Antibody changes at the acidic face of an HMA domain

An aspartate on a helix, with the binder's heavy-chain loops gathered around it, was the most distinctive residue of this site. The target was an HMA domain-containing protein from Gammaproteobacteria, and the binder an antibody Fv. All structures and binding effects here were computed, not measured, and may be mistaken.

Target: MAKVHLQLSGLTCGGCVNKVTQALMEVEGVESVEVSQTAADIEGSASLEDLIDAVEDAGYEAEKA

Starting Fv: VH: EVQLQQSGTVLARPGASVKMSCEASGYSSIRIRMHWVKQRPGQGLEWIGAISLHRGRTSYIQKFKGKAKLTAVTSTTSVYMELSSLTNEDSAVYYCTLSPAGEPMLYWGQGTLVTVSA VL: EIVLTQSPVTLSVTPGDSVSLSCRASRDVLNFVHWFQQTSHESPRLLIKYASESVSGIPSRFSGSGSGTDFTLSINSVETEDFGMYFCQQALHRLRTFGGGTKLEIK

In silico complex, binder last:
């Protein structure tokens, strides 16, 4: 299982962590995530590109930490 | 006002295939997933699968792999579901439902009734 | 796969009663449970998201609670339009599952 660290931006609301968590968990290959207002830790086989795409699709920004 | 319009009632024979449609209007983003849900008469809701409009990625519950096929046309915000090798067990109402990215199933279509009879 | 068990299967009440509907998950789903209502001959509609968050346009008599594996939908002072089916759904796993439903019916 690979681990990915992302730096997050744009999470300014109380429900934003839920939205990002759900978006990341929807990516094929993701086994677990832990999300805060500023970062996400993802375990699984999903590619970095797919994970960043998922966060951006939810309306936020992500980059590899 | 967001609306999901589904195609009309289907009468089919066992072994045939059917393709049904769901078109979303009043929603301005392609960052959505369209889900399909089966409900047999007097029964509960059964999730079939979903398609991401802008990525084209599909997911299916195991029972429906090879049975259902989802496709999308982003320009019209339309999704199609094809059911193959129909049997009496496929007789049901099929709902499409829209979830914006990171959100639950907010908007539901009116359902498409499929009746499979010999 | 994550199994959701709803109880009771049927709940008979008089308008004005307050009720609670249970949903139990076979494993931890955090707060990723949504509740849907389906009245006769209509499409389902979302009532409560993320276990306890309100949804625009839903009467305030509907509320949700719980986390982990045990979730509750509460209806304070049931109205005649509330009779129908209630489904919980887990949304932690990308392959969604629904509970079997609770039928709320008039006594």

Numbering runs sequentially along each chain, not by an antibody scheme. The aspartate was target D57. Each design was compared with the parent sequence, the best up to that point, whose changes it kept.

1. Heavy-chain R33->Q/light-chain Y50->A was expected to hurt binding. In CDR-H1, R33 had formed a salt bridge with target E26, while Y50 in CDR-L2 lay against target N18 and hydrogen-bonded to Q22. The variant could not be placed reliably, leaving its contacts unknown.

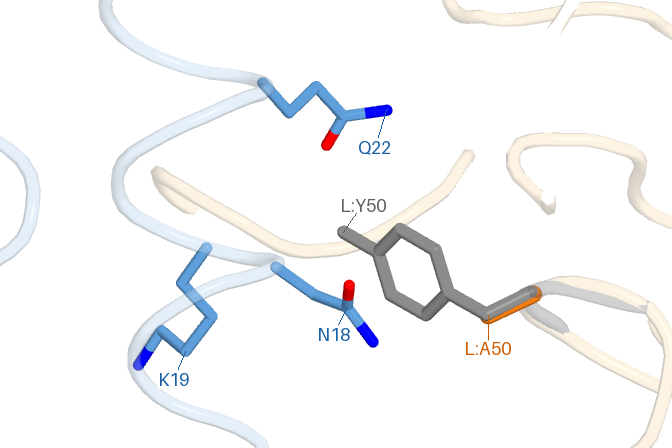
Light-chain Y50->A overlaid on the parent pose near target N18, K19 and Q22, with the old side chain gray, the new orange and target residues blue. Throughout, dashed lines are the polar contacts of just the one model drawn; some don't hold up in repeat predictions, and the text doesn't count them.

2. Heavy-chain R55->Y/light-chain R94->L was also expected to hurt. R55 in CDR-H2 had paired with target D53 and D57, and R94 in CDR-L3 rested on E26 and E28. No dependable pose emerged; removing positive charge opposite these acids was a plausible cause.

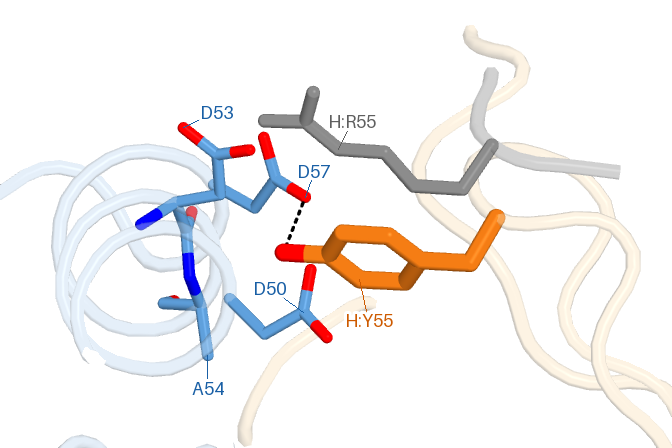
Heavy-chain R55->Y near target D50, D53, A54 and D57.

3. With heavy-chain G102->Q/light-chain Y50->W/L92->M, the expected effect was harmful. G102 in CDR-H3 had grazed target K19 and Q22, and L92 in CDR-L3 leaned on M25. Added bulk at 102 or 50 may have crowded Q22, but the pose was uncertain.

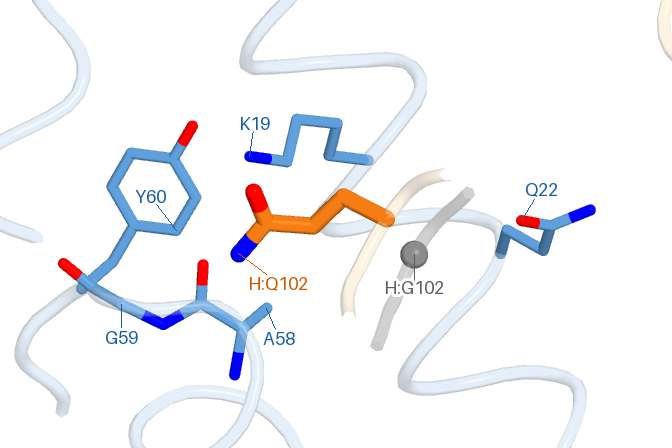
Heavy-chain G102->Q overlaid on the parent pose near target K19, Q22 and A58.

4. Heavy-chain R55->H/light-chain Y50->T/E53->L was predicted to hurt. Histidine is shorter than arginine and mostly neutral, threonine lacks tyrosine's reach, and leucine cannot supply the hydrogen bond that CDR-L2's E53 made to target N18. The binder's placement was unresolved.

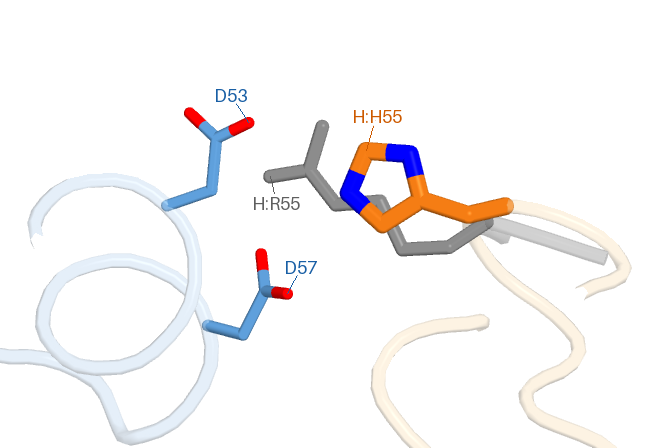
Heavy-chain R55->H overlaid on the parent pose near target D53 and D57.

5. For heavy-chain G102->A/light-chain R96->Q, the expectation was weaker binding. R96 in CDR-L3 had formed a salt bridge with target E26, which neutral glutamine cannot do. Alanine may also have constrained the heavy-chain loop, though no trustworthy model showed this.

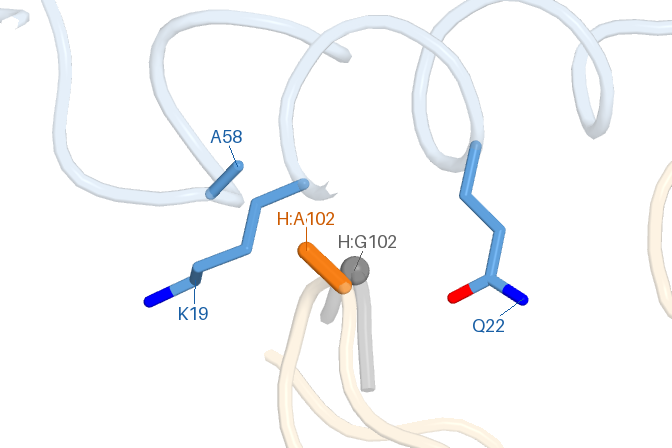
Heavy-chain G102->A overlaid on the parent pose near target K19, Q22 and A58.

6. Light-chain N31->D alone was expected to hurt. This CDR-L1 residue had only brushed target N18, and the variant did not settle convincingly. So light a contact explained little; extra negative charge may have suited the acidic target poorly.

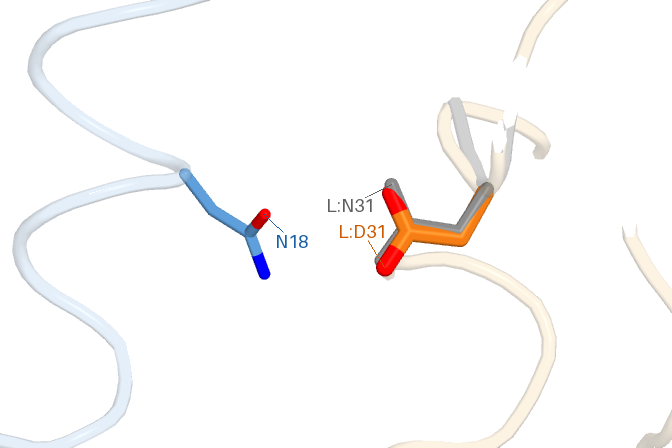
Light-chain N31->D overlaid on the parent pose near target N18.

7. Heavy-chain P104->S/light-chain Y50->S/L92->V was expected to weaken binding. P104 in CDR-H3 had just reached target Q22. Serine there could loosen the loop, while the smaller light-chain residues offered less surface to target N18, Q22 and M25. The pose remained doubtful.

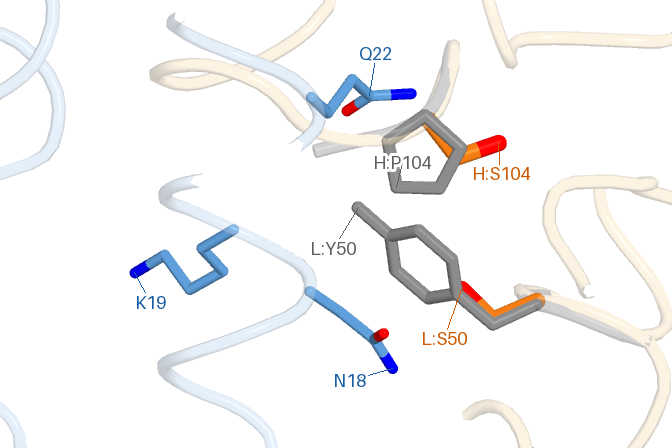
Light-chain Y50->S and heavy-chain P104->S overlaid on the parent pose near target N18, K19 and Q22.

8. Heavy-chain R31->Y/G102->L/light-chain R94->N was likewise expected to hurt. R31 in CDR-H1 had hydrogen-bonded to the target's E56 backbone and lain against D57. Arginines were removed and a glycine enlarged together, and without a credible pose their effects stayed unclear.

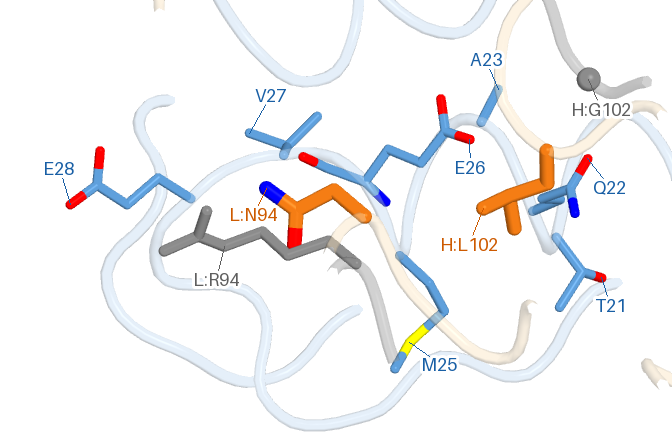
Light-chain R94->N and heavy-chain G102->L overlaid on the parent pose near target Q22, E26 and E28.

9. Heavy-chain A101->V was expected to help and became the parent sequence. Like alanine, valine at this CDR-H3 position sat against target D57 and A58. With the partners unchanged, its extra methyl groups probably filled the space more snugly.

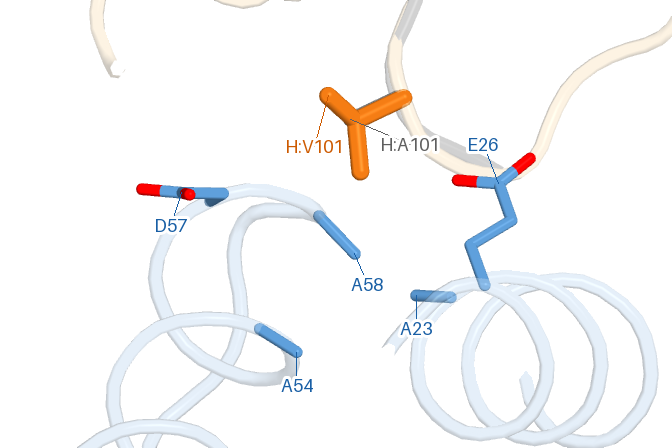
Heavy-chain A101->V near target A23, D57 and A58.

10. Heavy-chain H54->I/light-chain L30->R was expected to help greatly, and both changes were carried forward. In CDR-L1, where leucine had no stable contact, arginine hydrogen-bonded to the target's V33 backbone. In CDR-H2, isoleucine only skimmed target D57, giving up histidine's hydrogen bond, and light-chain Y50 lost its bond to Q22. The arginine seemed the likelier benefit but was not tested alone.

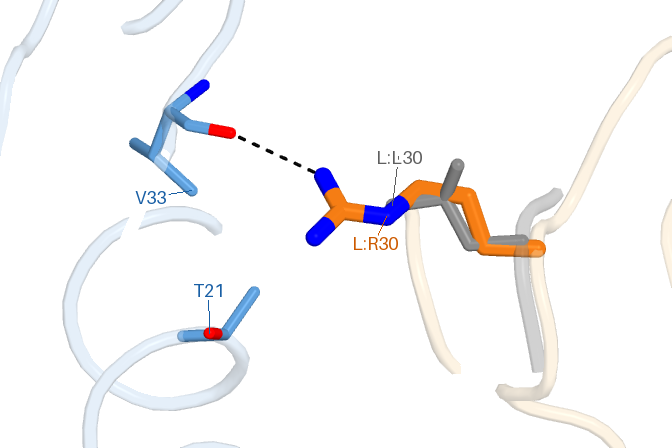
Light-chain L30->R near target T21 and V33.

11. Heavy-chain R57->L/P104->R/light-chain Y50->E was expected to hurt badly. R57 in CDR-H2 had paired with target D50, which leucine cannot do. The other changes put charges beside target Q22 and N18, where rings had been. The complex could not be modelled with confidence.

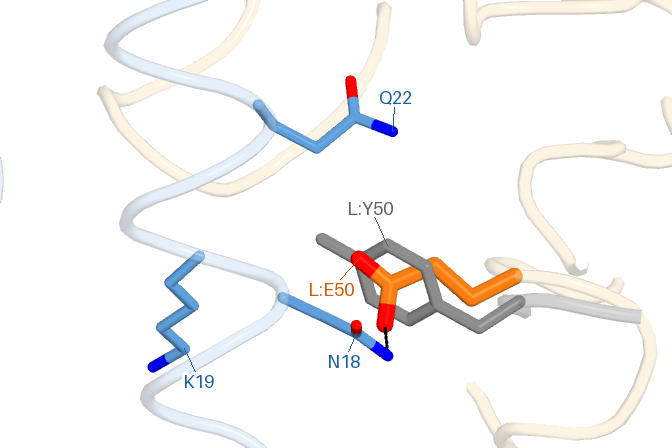
Light-chain Y50->E near target N18, K19 and Q22.

12. For heavy-chain R31->H/light-chain F32->Q, a large loss was predicted. R31 had rested against target D57, and F32 in CDR-L1 covered N18, T21 and Q22. Glutamine probably could not replace that broad aromatic surface, although no reliable pose confirmed it.

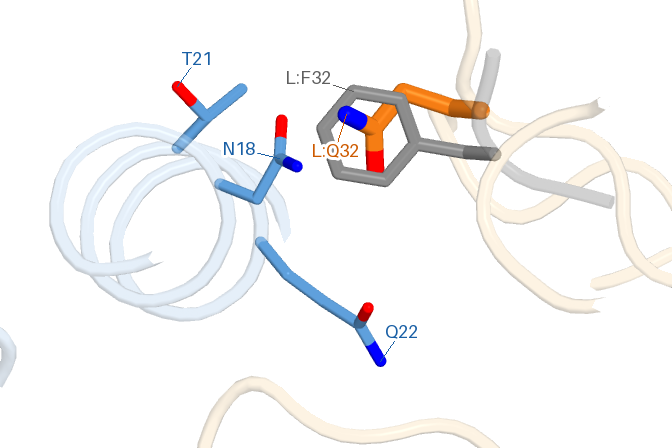
Light-chain F32->Q near target N18, T21 and Q22.

13. Heavy-chain I30->L/R33->F/I54->R was expected to help, giving a new parent sequence. R54 formed a salt bridge with target D57, F33 stayed against E26 without arginine's charge pairing, and position 30 in CDR-H1 still made no lasting contact. Heavy-chain V101 reached target A23, and heavy-chain R31 and light-chain Y50 regained their hydrogen bonds, while light-chain F32 left N18. The salt bridge from position 33 was evidently dispensable in this combination.

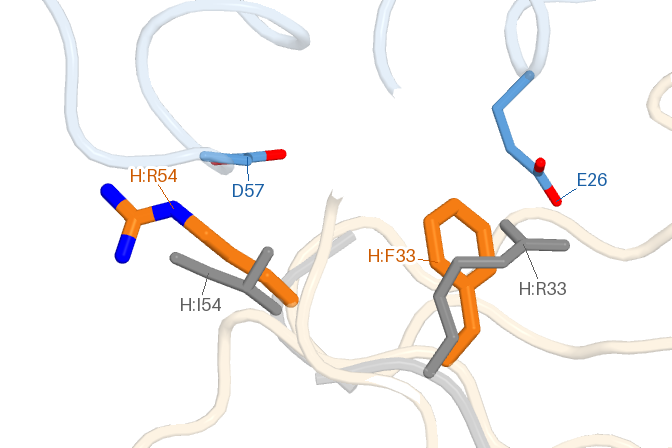
Heavy-chain R33->F and I54->R near target E26 and D57.

14. With heavy-chain S29->D/S52->H, the changes were expected to help and were kept. Neither serine had engaged the target steadily, nor did D29 in CDR-H1, but the longer H52 in CDR-H2 hydrogen-bonded to target D57, a plausible source of the gain. The heavy-chain G102 backbone bonded to target Q22 as light-chain Y50 lost its bond there, and light-chain F32 returned to N18.

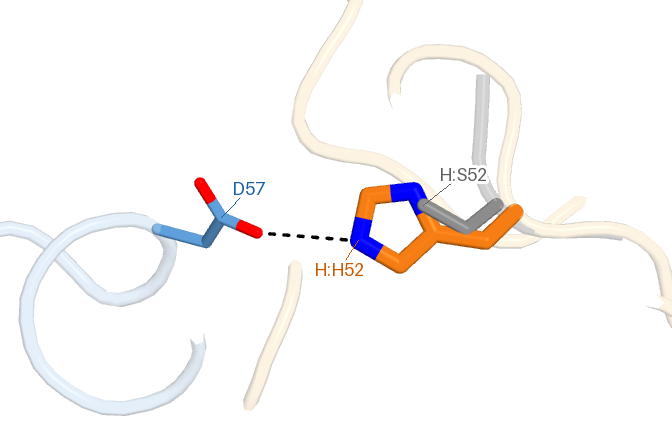
Heavy-chain S52->H near target D57.

15. Light-chain E53->I/L92->I was expected to make little difference, so the parent sequence stood. I53 lost the hydrogen bond to target N18, and I92 scarcely reached M25. Neither original contact appeared essential.

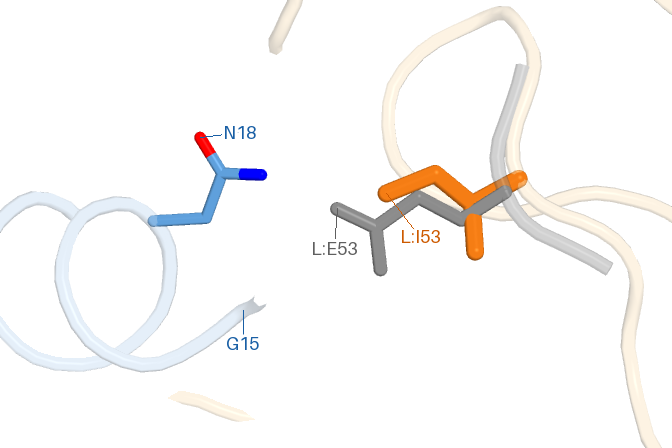
Light-chain E53->I near target G15 and N18.

16. Heavy-chain V101->R/light-chain Y50->S was expected to hurt severely. Arginine kept valine's partners, reached target A54 and formed a salt bridge with D57, and light-chain R94 met target V27. However, serine hardly touched target N18, and the hydrogen bonds from heavy-chain G102 and light-chain E53 disappeared. The new charge pair apparently could not offset the missing ring or a disturbed loop.

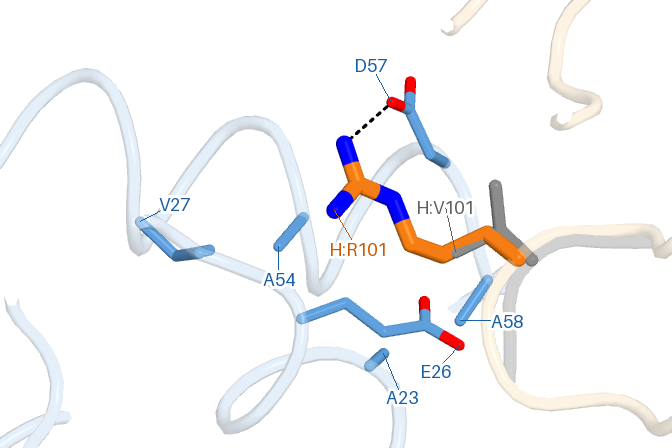
Heavy-chain V101->R near target A23, A54, D57 and A58.

17. From heavy-chain V101->W/light-chain R94->M, substantial harm was expected. Tryptophan kept target A58 but lost A23 and D57. Methionine stayed against target E26 but lost E28, with which arginine had by then formed a salt bridge. Light-chain Y50 regained its bond to Q22, yet heavy-chain F33, H52 and G102 lost contacts, suggesting that the large ring displaced its neighbors.

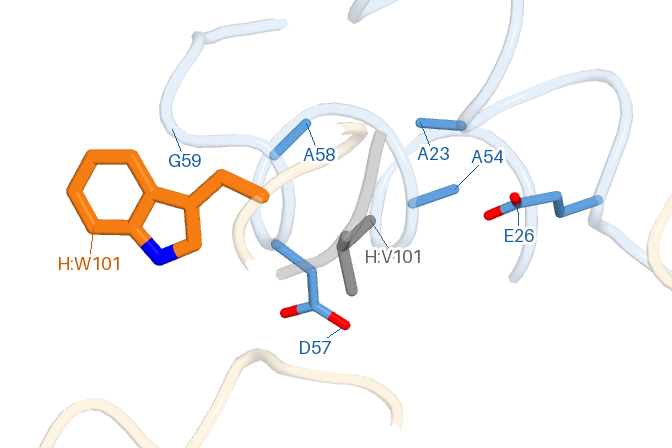
Heavy-chain V101->W near target A23, D57 and A58.

18. Heavy-chain F33->Y/R55->Y was expected to hurt. Y33 lay against target E26 as phenylalanine had, but Y55 only brushed D53 and D57, and the heavy-chain G102 bond to Q22 vanished. Losing arginine's salt bridges was the likeliest explanation.

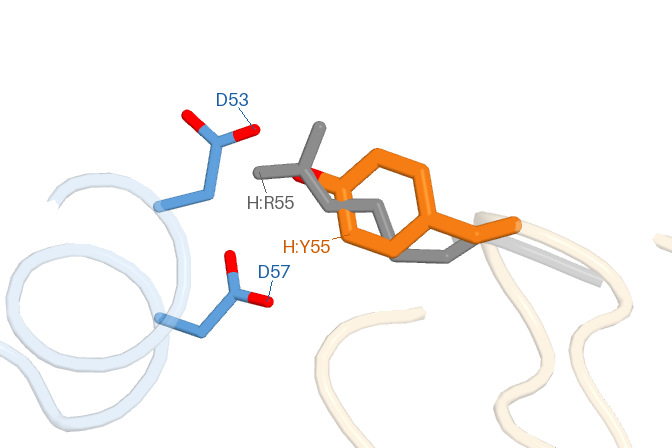
Heavy-chain R55->Y near target D53 and D57.

Design 14 was the best overall, with a confidently modelled interface and far better predicted binding than the start. It carried heavy-chain S29->D/I30->L/R33->F/S52->H/H54->R/A101->V and light-chain L30->R.

Final Fv: VH: EVQLQQSGTVLARPGASVKMSCEASGYSDLRIFMHWVKQRPGQGLEWIGAIHLRRGRTSYIQKFKGKAKLTAVTSTTSVYMELSSLTNEDSAVYYCTLSPVGEPMLYWGQGTLVTVSA VL: EIVLTQSPVTLSVTPGDSVSLSCRASRDVRNFVHWFQQTSHESPRLLIKYASESVSGIPSRFSGSGSGTDFTLSINSVETEDFGMYFCQQALHRLRTFGGGTKLEIK

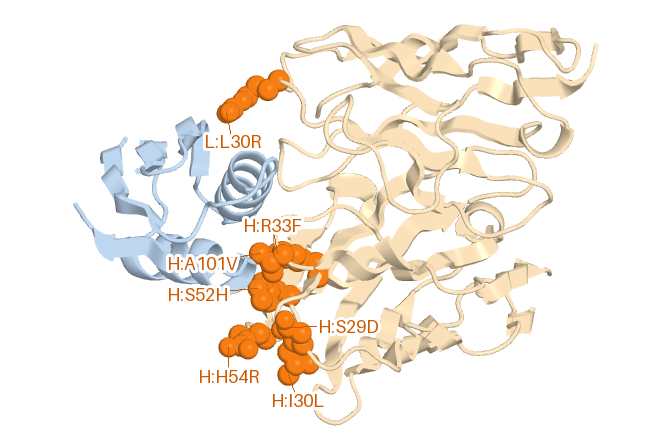
The final complex, with the target pale blue, the binder pale orange and side chains differing from the start as orange spheres.

The predictions favored arginines facing the target's acids: heavy-chain R31, R55 and R57 along D50, D53 and D57, and light-chain R94 and R96 at E26 and E28. Heavy-chain H52 supplied a hydrogen bond to target D57, and light-chain R30 reached the V33 backbone. Heavy-chain position 33 accepted phenylalanine, while the role of R54 was less certain, its salt bridge not appearing in the final interface.

At heavy-chain 101, the models preferred a compact hydrophobic side chain against target A23, D57 and A58. Beside it, they favored keeping G102, whose backbone bonded to target Q22, and the untested E103, which paired with K19. Light-chain F32 and Y50 provided aromatic cover for the helix bearing target N18, whereas light-chain 53 and 92 tolerated isoleucine.

The predictions argued against removing those arginines or rings, putting large side chains at heavy-chain 101, enlarging G102, or placing aspartate at light-chain 31. Of these warnings, only the last rested on a change tested alone.